Mutating a minibinder against a phage tail assembly protein

The target is a phage tail assembly protein from Oligoflexus sp.

Target sequence: MEIKLKWPFEHEGTRYESIKVPDYIQVGHRRIYAKSKDLEKEDAGITLCAALCEIPEAAFDRLSLDDFEKLTGAVRDLFNSAGQKKQKSQPKKETSRGS

Starting binder: MSSKERVTEILKRLLRRGFRKLDKKDDKGVSADELEKFKKRGTRTMKREFSKVINSSDVSKEEAKELRKLARVFVNFFEIVVFIRIIERREEEQ

A model of the two together, with the target as the first chain:
């Protein structure tokens, strides 16, 4: 999905007017977990979001707070949606053996 | 250091404490279900602590509005990081 920026910006010759957020979690996103264990605490969120969106971390410093809140909220919702799928939406159906 | 900057540093400290608690549980090898419970309780606690710090501060109304946005970003960061740990733990349990 694409998140349209309220405050577009330029960084190193690239103009950012929207940021793509992945539609689903992929195997490559496991490297985000490894990075989060090694990170300084408040930087972990920035590094994870930048890696997920394949955007330079320095470009994230240019985001307005409004856009940053919107983007990080979309990333959070992506992960919450993935968790809902694994749990099955209804208790009546019997789930797979994976969880 | 301004009042806004001081409050920002306190919010960062609270976020760091949340991540340290996550690392402790992860190191103990707690289950993915326990991490789910930790995420839920930790998110609720963090939201409450952020509001408390901002509301008790002497920052301007405009600054408080910005700090509340930052607090919501920090809650998003916390949930994202914990959820990634939950996914990795569930795969390990298989």
């Amino acid at each position: 999905m694409e998140i349209k920026l309220k405050w577009p910006f330029e960084h190193e010759g690239t103009r950012y007017e929207s940021i793509k957020v992945p539609d689903y979690i992929q195997v490559g996103h496991r490297r985000i977990y490894a990075k989060s264990k090694d990170l300084e605490k408040e930087d972990a969120g920035i590094t994870l979001c930048a890696a997920l969106c394949e955007i330079p971390e320095a470009a994230f410093d240019r985001l307005s707070l409004d856009d940053f809140e919107k983007l990080t909220g979309a990333v959070r919702d992506l992960f919450n949606s993935a968790g809902q799928k694994k749990q099955k939406s209804q208790p009546k159906k019997e789930t797979s053996r994976g969880s | 250091m301004s009042s806004k900057e001081r409050v920002t540093e306190i919010l960062k400290r609270l976020l760091r404490r949340g991540f340290r608690k996550l690392d402790k549980k992860d190191d103990k090898g707690v289950s993915a279900d326990e991490l789910e419970k930790f995420k839920k309780r930790g998110t609720r606690t963090m939201k409450r602590e952020f509001s408390k710090v901002i509301n008790s501060s002497d920052v301007s109304k405009e600054e408080a509005k910005e700090l509340r946005k930052l607090a919501r970003v920090f809650v998003n960061f916390f949930e994202i990081v914990v959820f990634i740990r939950i996914i990795e733990r569930r795969e390990e349990e298989q």

Every structure and outcome here is a computed prediction, and none has been measured at the bench.

Mutant 1 changes the binder by L15→H + D26→L, both in helix 1. L15 rests against target E42, and D26 forms a salt bridge with target K37. Predicted binding is about the same. H15 only grazes E42 and L26 has no lasting contact, so neither original interaction seems essential. The starting binder remains the template, the design that receives the next mutations.

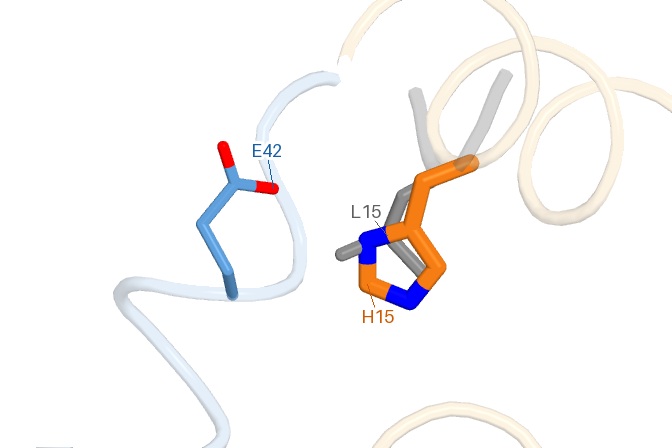
L15→H beside target E42, with the old side chain in gray, the new one in orange and target residues in blue. Only one of the repeated predictions is pictured each time, with dashes for its possible hydrogen bonds; some don't hold up in repeat predictions, and the text doesn't count them.

Mutant 2 is D26→K + R72→K + E79→W + I84→Y. D26, R72 and E79 form salt bridges with target K37, E69 and R76 respectively, and I84 lies on target Y33, L48 and F79. The prediction hardly moves, and the template stays. Those bridges disappear, though K72 and W79 still touch their partners. Y84 keeps Y33 and F79, reaches target L39 and hydrogen-bonds to the backbone of target Y33 and A34. Gains and losses may cancel.

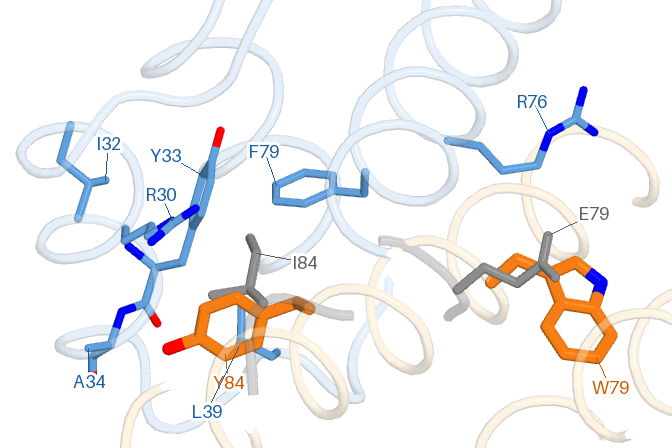
I84→Y and E79→W with target R30, I32, Y33, A34, L39, R76 and F79.

Mutant 3 is D23→Q + K61→P + F83→Q + R85→F. D23 and K61 have no steady partners. In helix 3, F83 covers target F79, A82 and G83, while R85 brushes target Y33 and K37. This mutant is predicted to bind better and becomes the template. Q83 lies against target F79 and N80, F85 meets K37, Q23 grazes it, and P61 touches no target residue. Binder K39 gains a hydrogen bond to N80. A ring against the lysine's hydrocarbon stem and an amide beside N80 could both help, but their effects are not separated.

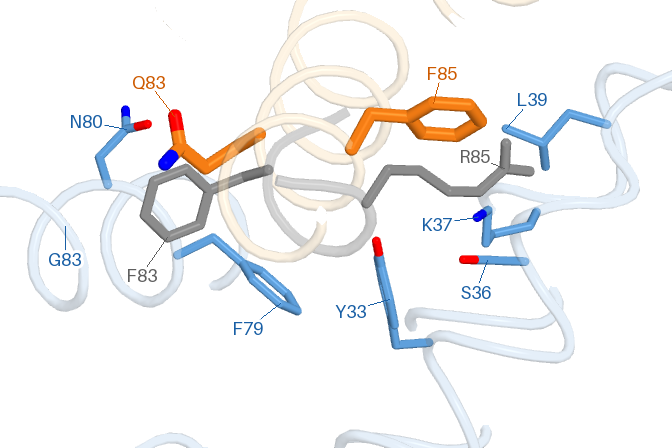
F83→Q and R85→F with target Y33, S36, K37, L39, F79, N80 and G83.

Mutant 4 is F77→H + I80→T, in the middle of helix 3. F77 contacts target G45, I46, F68 and T72, and I80 contacts target V75, R76 and F79. Predicted binding is better, so both mutations are kept. H77 sits on target A44 and G45, and T80 retains only F79. Binder E79 trades its bridge with R76 for a hydrogen bond to target N80. The reduced packing does not explain the gain, though smaller side chains may let the helix settle differently.

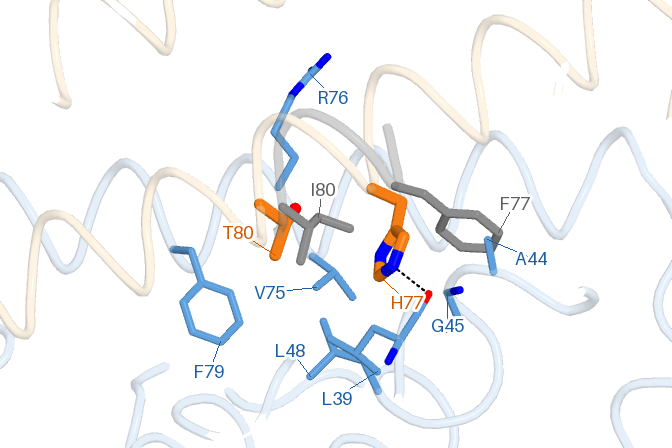
F77→H and I80→T with target L39, A44, G45, L48, V75, R76 and F79.

Mutant 5 is K12→R + V81→F. K12 leans on target E42, while V81 has no steady target contact. The pair is predicted to bind better and joins the template. R12 forms a salt bridge with E42, and F81 spreads across target S36, L39, A44, G45 and L48. Binder L22 and F85 also close in on L39. The ring probably fills a largely nonpolar hollow that valine cannot reach, although the new bridge may share the credit.

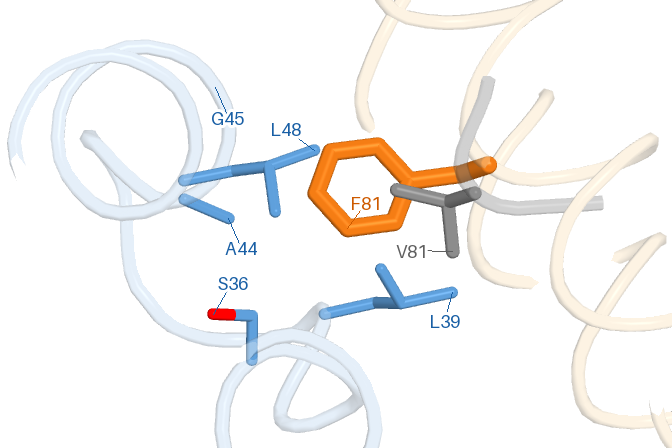
V81→F with target S36, L39, A44, G45 and L48.

Mutant 6 is R12→I + K69→P + E79→G + E88→D. R12 bridges to target E42, and K69 to target D66 while touching L65. E79 contacts target R76 and N80, and E88 lies on target Y33 and bridges to K37. Predicted binding is far worse, and the mutant is dropped. I12 and P69 keep only packing, G79 loses contact, and D88 pairs with target R30 instead. Besides the lost polar links, proline and glycine likely destabilize helix 3.

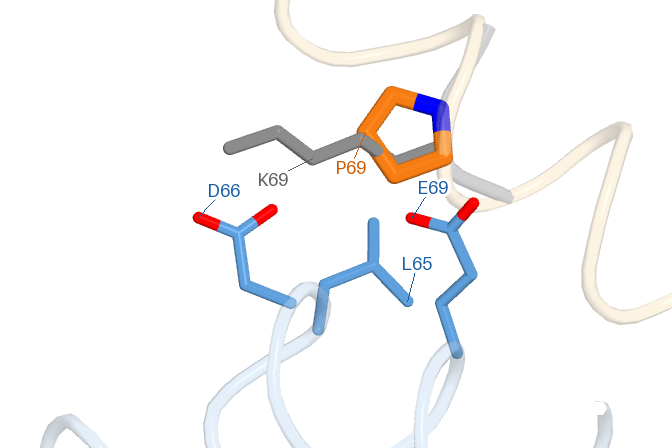
K69→P with target L65, D66 and E69, the old binder laid onto the new pose.

Mutant 7 is E79→K + F81→L. E79 touches target R76 and hydrogen-bonds to target N80, and F81 occupies the hollow around target L39 and G45. This one is predicted to bind worse and is set aside. K79 stays against R76 without the hydrogen bond, and L81 only skims L39, A44 and G45. Leucine may be too small for the hollow, and lysine puts a positive charge beside an arginine.

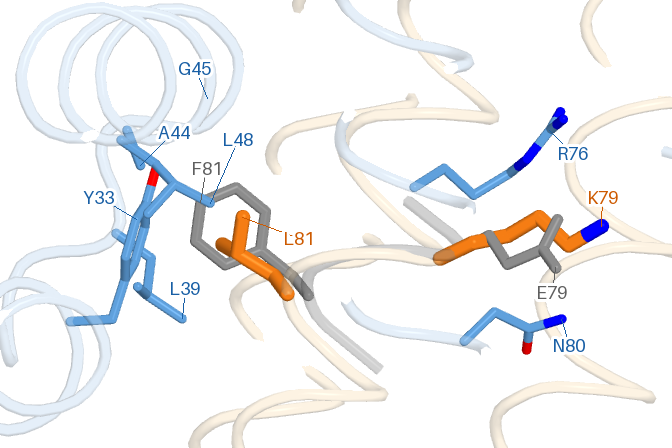
F81→L and E79→K with target Y33, L39, A44, G45, L48, R76 and N80.

Mutant 8 is V73→I + E79→D. V73 sits against target F68 and E69, and E79 against target R76 and N80. No real change in binding is predicted, so the template holds. Both new residues keep the same contacts, including the hydrogen bond, which suggests these sites tolerate a small change in length.

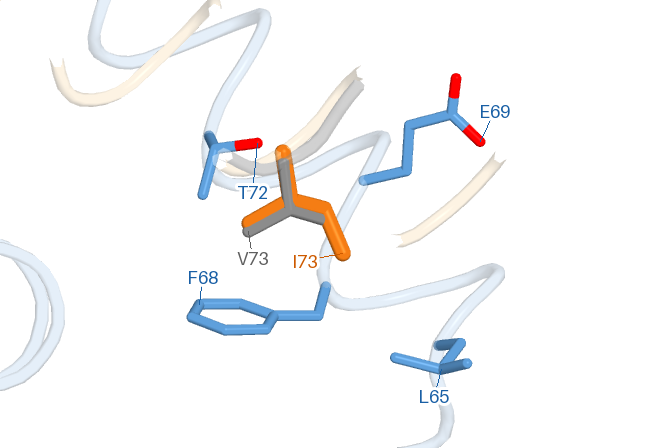
V73→I with target L65, F68, E69 and T72.

Mutant 9 is D58→N + H77→L. D58 is in a loop with no target partner, and H77 now touches target G45 and T72. The mutant comes out level with the template in the prediction and is not adopted. N58 remains out of contact and L77 touches the same residues, so histidine's polarity seems unnecessary. Binder E79 loses its hydrogen bond to target N80 at no evident cost.

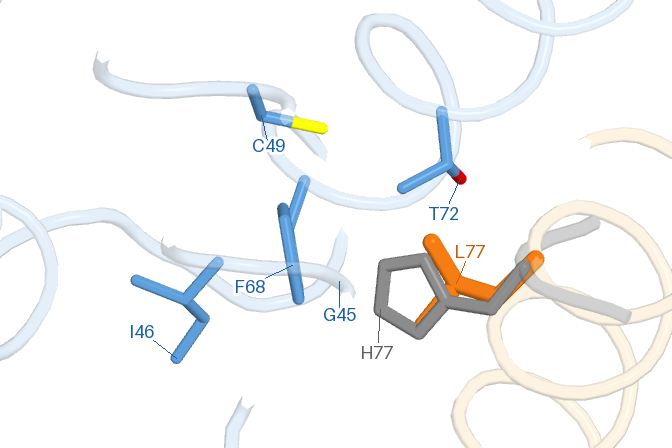
H77→L with target G45, I46, C49, F68 and T72.

Mutant 10 is R16→Y + F19→E + Q23→M + F81→M. R16 grazes target E42, F19 rests on target L39, Q23 brushes target K37 and L39, and F81 fills the hollow. The prediction is for worse binding, so the template stays. Y16 meets target K41, E19 skims it and M23 meets K37. M81 has no steady contact, and binder L22 and F85 leave L39. Losing the nonpolar cluster around L39 is the likely cost.

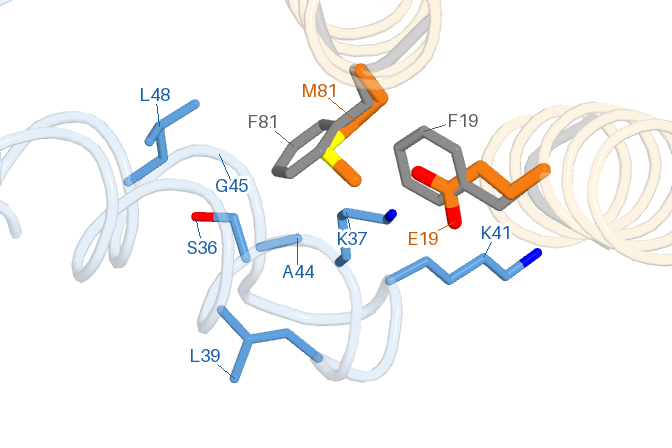
F81→M and F19→E with target S36, K37, L39, K41, A44, G45 and L48.

Mutant 11 is F19→L + E66→A. F19 lies on target L39, and E66 is at the fringe of target L65. Predicted binding is essentially unchanged, as is the template. L19 still covers L39 and A66 still grazes L65, so position 19 apparently does not need a ring.

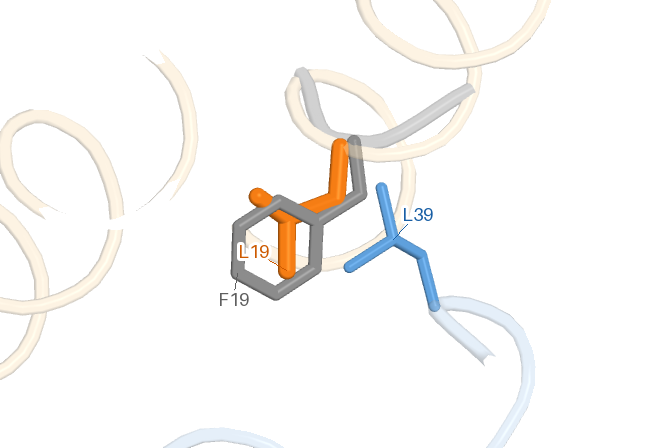
F19→L beside target L39.

Mutant 12 is K39→E + E88→V. Binder K39, in helix 2, hydrogen-bonds to target N80, and E88 contacts target Y33 and K37. The pair is predicted to bind far worse and is discarded. E39 loses contact, and V88 keeps Y33 without the salt bridge. Further along the helix, binder N76 loses its hydrogen bond to target T72, and binder K69 and R72 lose some packing. Either mutation could be shifting the whole pose.

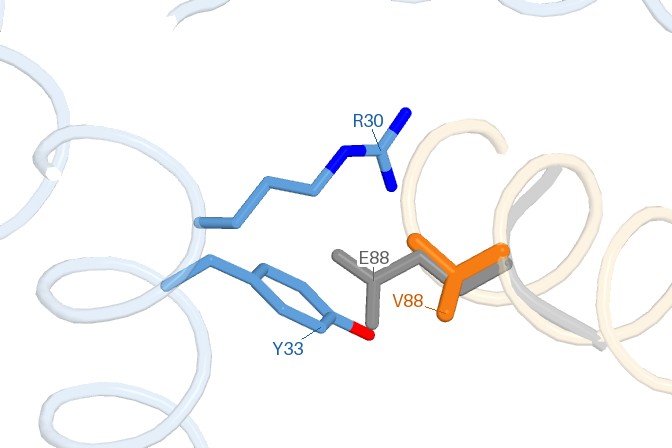
E88→V with target R30 and Y33, the old binder laid onto the new pose.

Mutant 13 is E66→D + I84→E + E88→A + E91→R. E66 brushes target L65, I84 lies on target Y33 and F79, E88 contacts target Y33 and K37, and E91 bridges to target R30. Predicted binding is far worse, and nothing is kept. The binder cannot be placed reliably, so its new contacts are unknown. Plausible causes include a charge among aromatic rings, the shortened residue 88 and an arginine facing R30.

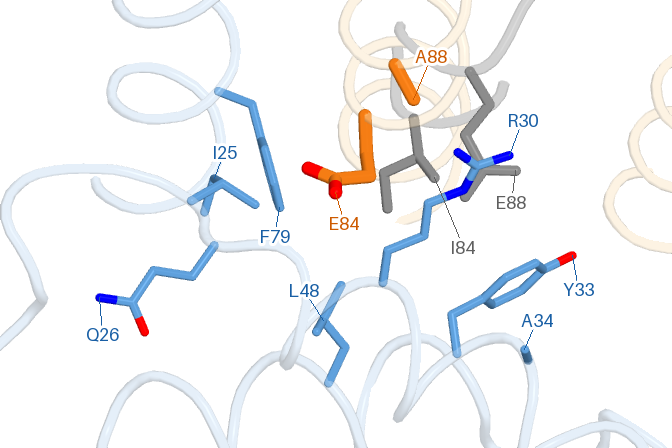
I84→E and E88→A with target I25, Q26, R30, Y33, A34, L48 and F79.

Mutant 14 is F19→L + T45→E + H77→L + Q83→M. F19 touches target L39, T45 has no partner, H77 touches target G45 and T72, and Q83 touches target F79 and N80. Binding is expected to be much the same, and the template stands. L19 loosens on L39, E45 stays out of contact, and L77 and M83 keep their predecessors' partners. Position 83 therefore seems not to depend on an amide.

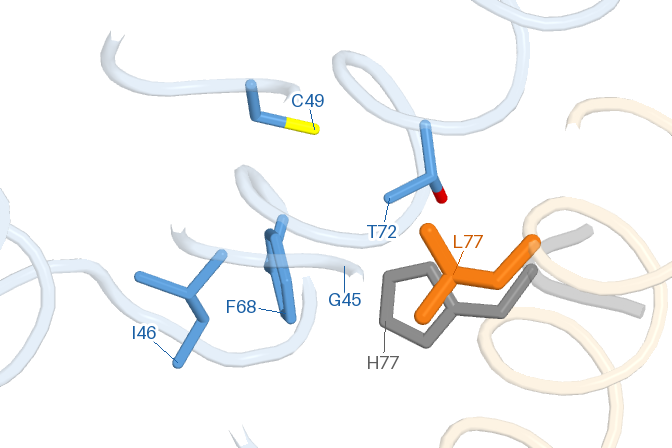
H77→L amid target G45, I46, C49, F68 and T72.

Mutant 15 is L70→I + E88→R. L70 rests on target L65, and E88 lies on target Y33 while bridging to K37. Predicted binding matches the template, which is retained. I70 keeps L65. R88 lies along Y33 and K37 and hydrogen-bonds to the backbone of target Y33 and A34. Since reversing the charge is tolerated, length and polar reach may matter more here than sign.

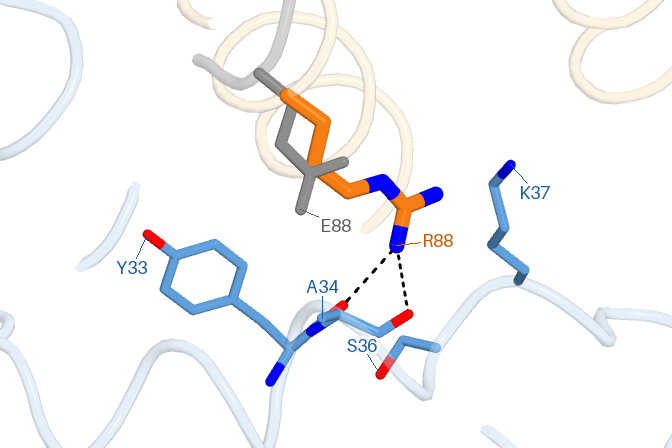
E88→R with target Y33, A34, S36 and K37.

Mutant 16 is F19→L + E62→R + K65→D + H77→L. F19 touches target L39 and H77 touches target G45 and T72, while E62 and K65 have no steady partners. The prediction shows little difference, and the template carries on. L19 skims L39 and L77 keeps G45 and T72. R62 and D65 stay off the target, probably why their reversed charges matter little.

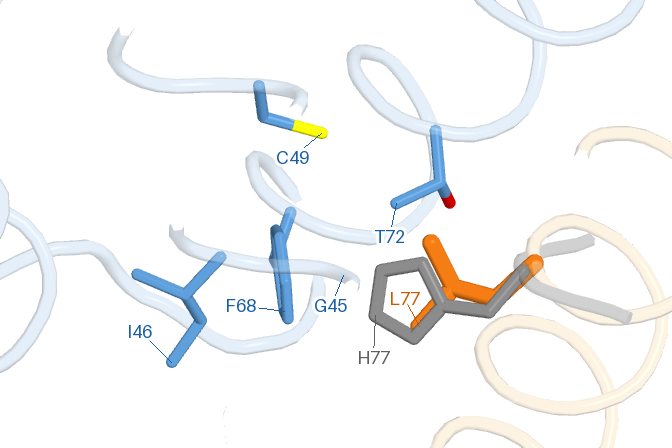
H77→L near target G45, I46, C49, F68 and T72.

Mutant 17 is N76→Y + F81→V. N76 hydrogen-bonds to target T72 and R76, and F81 sits in the hollow beside target L39. This mutant is predicted to bind far worse and is not kept. Y76 lies across target T72, G73 and R76 without those hydrogen bonds. V81 only grazes L39, and binder L22 loses it. The emptied hollow and the missing bonds probably both contribute.

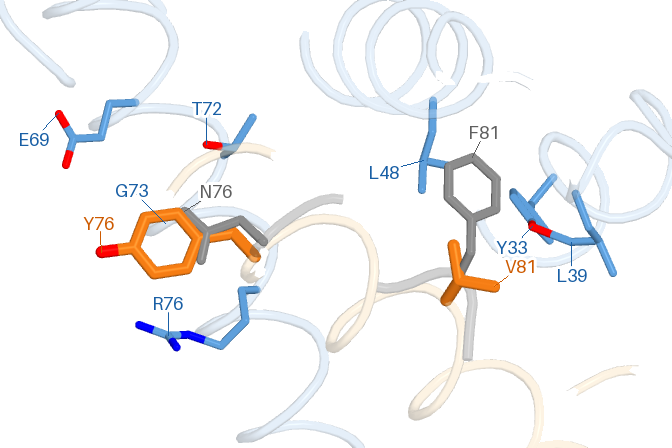
N76→Y and F81→V with target Y33, L39, L48, E69, T72, G73 and R76.

The best design is mutant 5, carrying K12→R + D23→Q + K61→P + F77→H + I80→T + V81→F + F83→Q + R85→F. It is predicted to bind far better than the starting binder, with a confidently modelled interface.

Final binder: MSSKERVTEILRRLLRRGFRKLQKKDDKGVSADELEKFKKRGTRTMKREFSKVINSSDVSPEEAKELRKLARVFVNHFETFVQIFIIERREEEQ

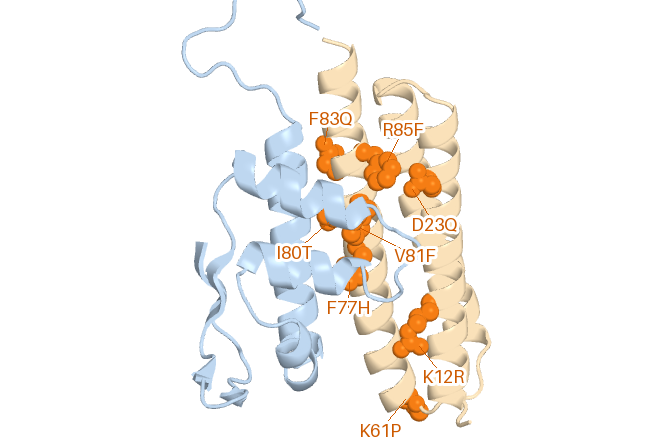
The final complex, with the target in pale blue, the binder in pale orange and side chains that differ from the start as orange spheres.

The predictions favor a binder whose helix 3 carries most of the interface. They point most consistently to phenylalanine at binder 81, in the hollow formed by target S36, L39, A44, G45 and L48. Every mutant replacing it with leucine, methionine or valine is predicted to bind worse, though each also carries other mutations. Nonpolar residues at binder 19, 22 and 85 complete the cover over target L39, and isoleucine or tyrosine at 84 suits target Y33 and F79. Histidine or leucine serves at 77, next to a small threonine at 80, and glutamine or methionine at 83.

Around this core, the favored design has polar links from binder N76 to target T72 and R76, binder K39 to target N80, binder R12 to target E42, binder K69 to target D66, and binder E91 to target R30. Binder 88 appears to need a long, charged side chain beside target Y33 and K37. Judging from combined mutations, the predictions argue against shortening 88, placing an acid at 39 or 84, putting tyrosine at 76, and introducing proline or glycine along the contacting stretch of helix 3.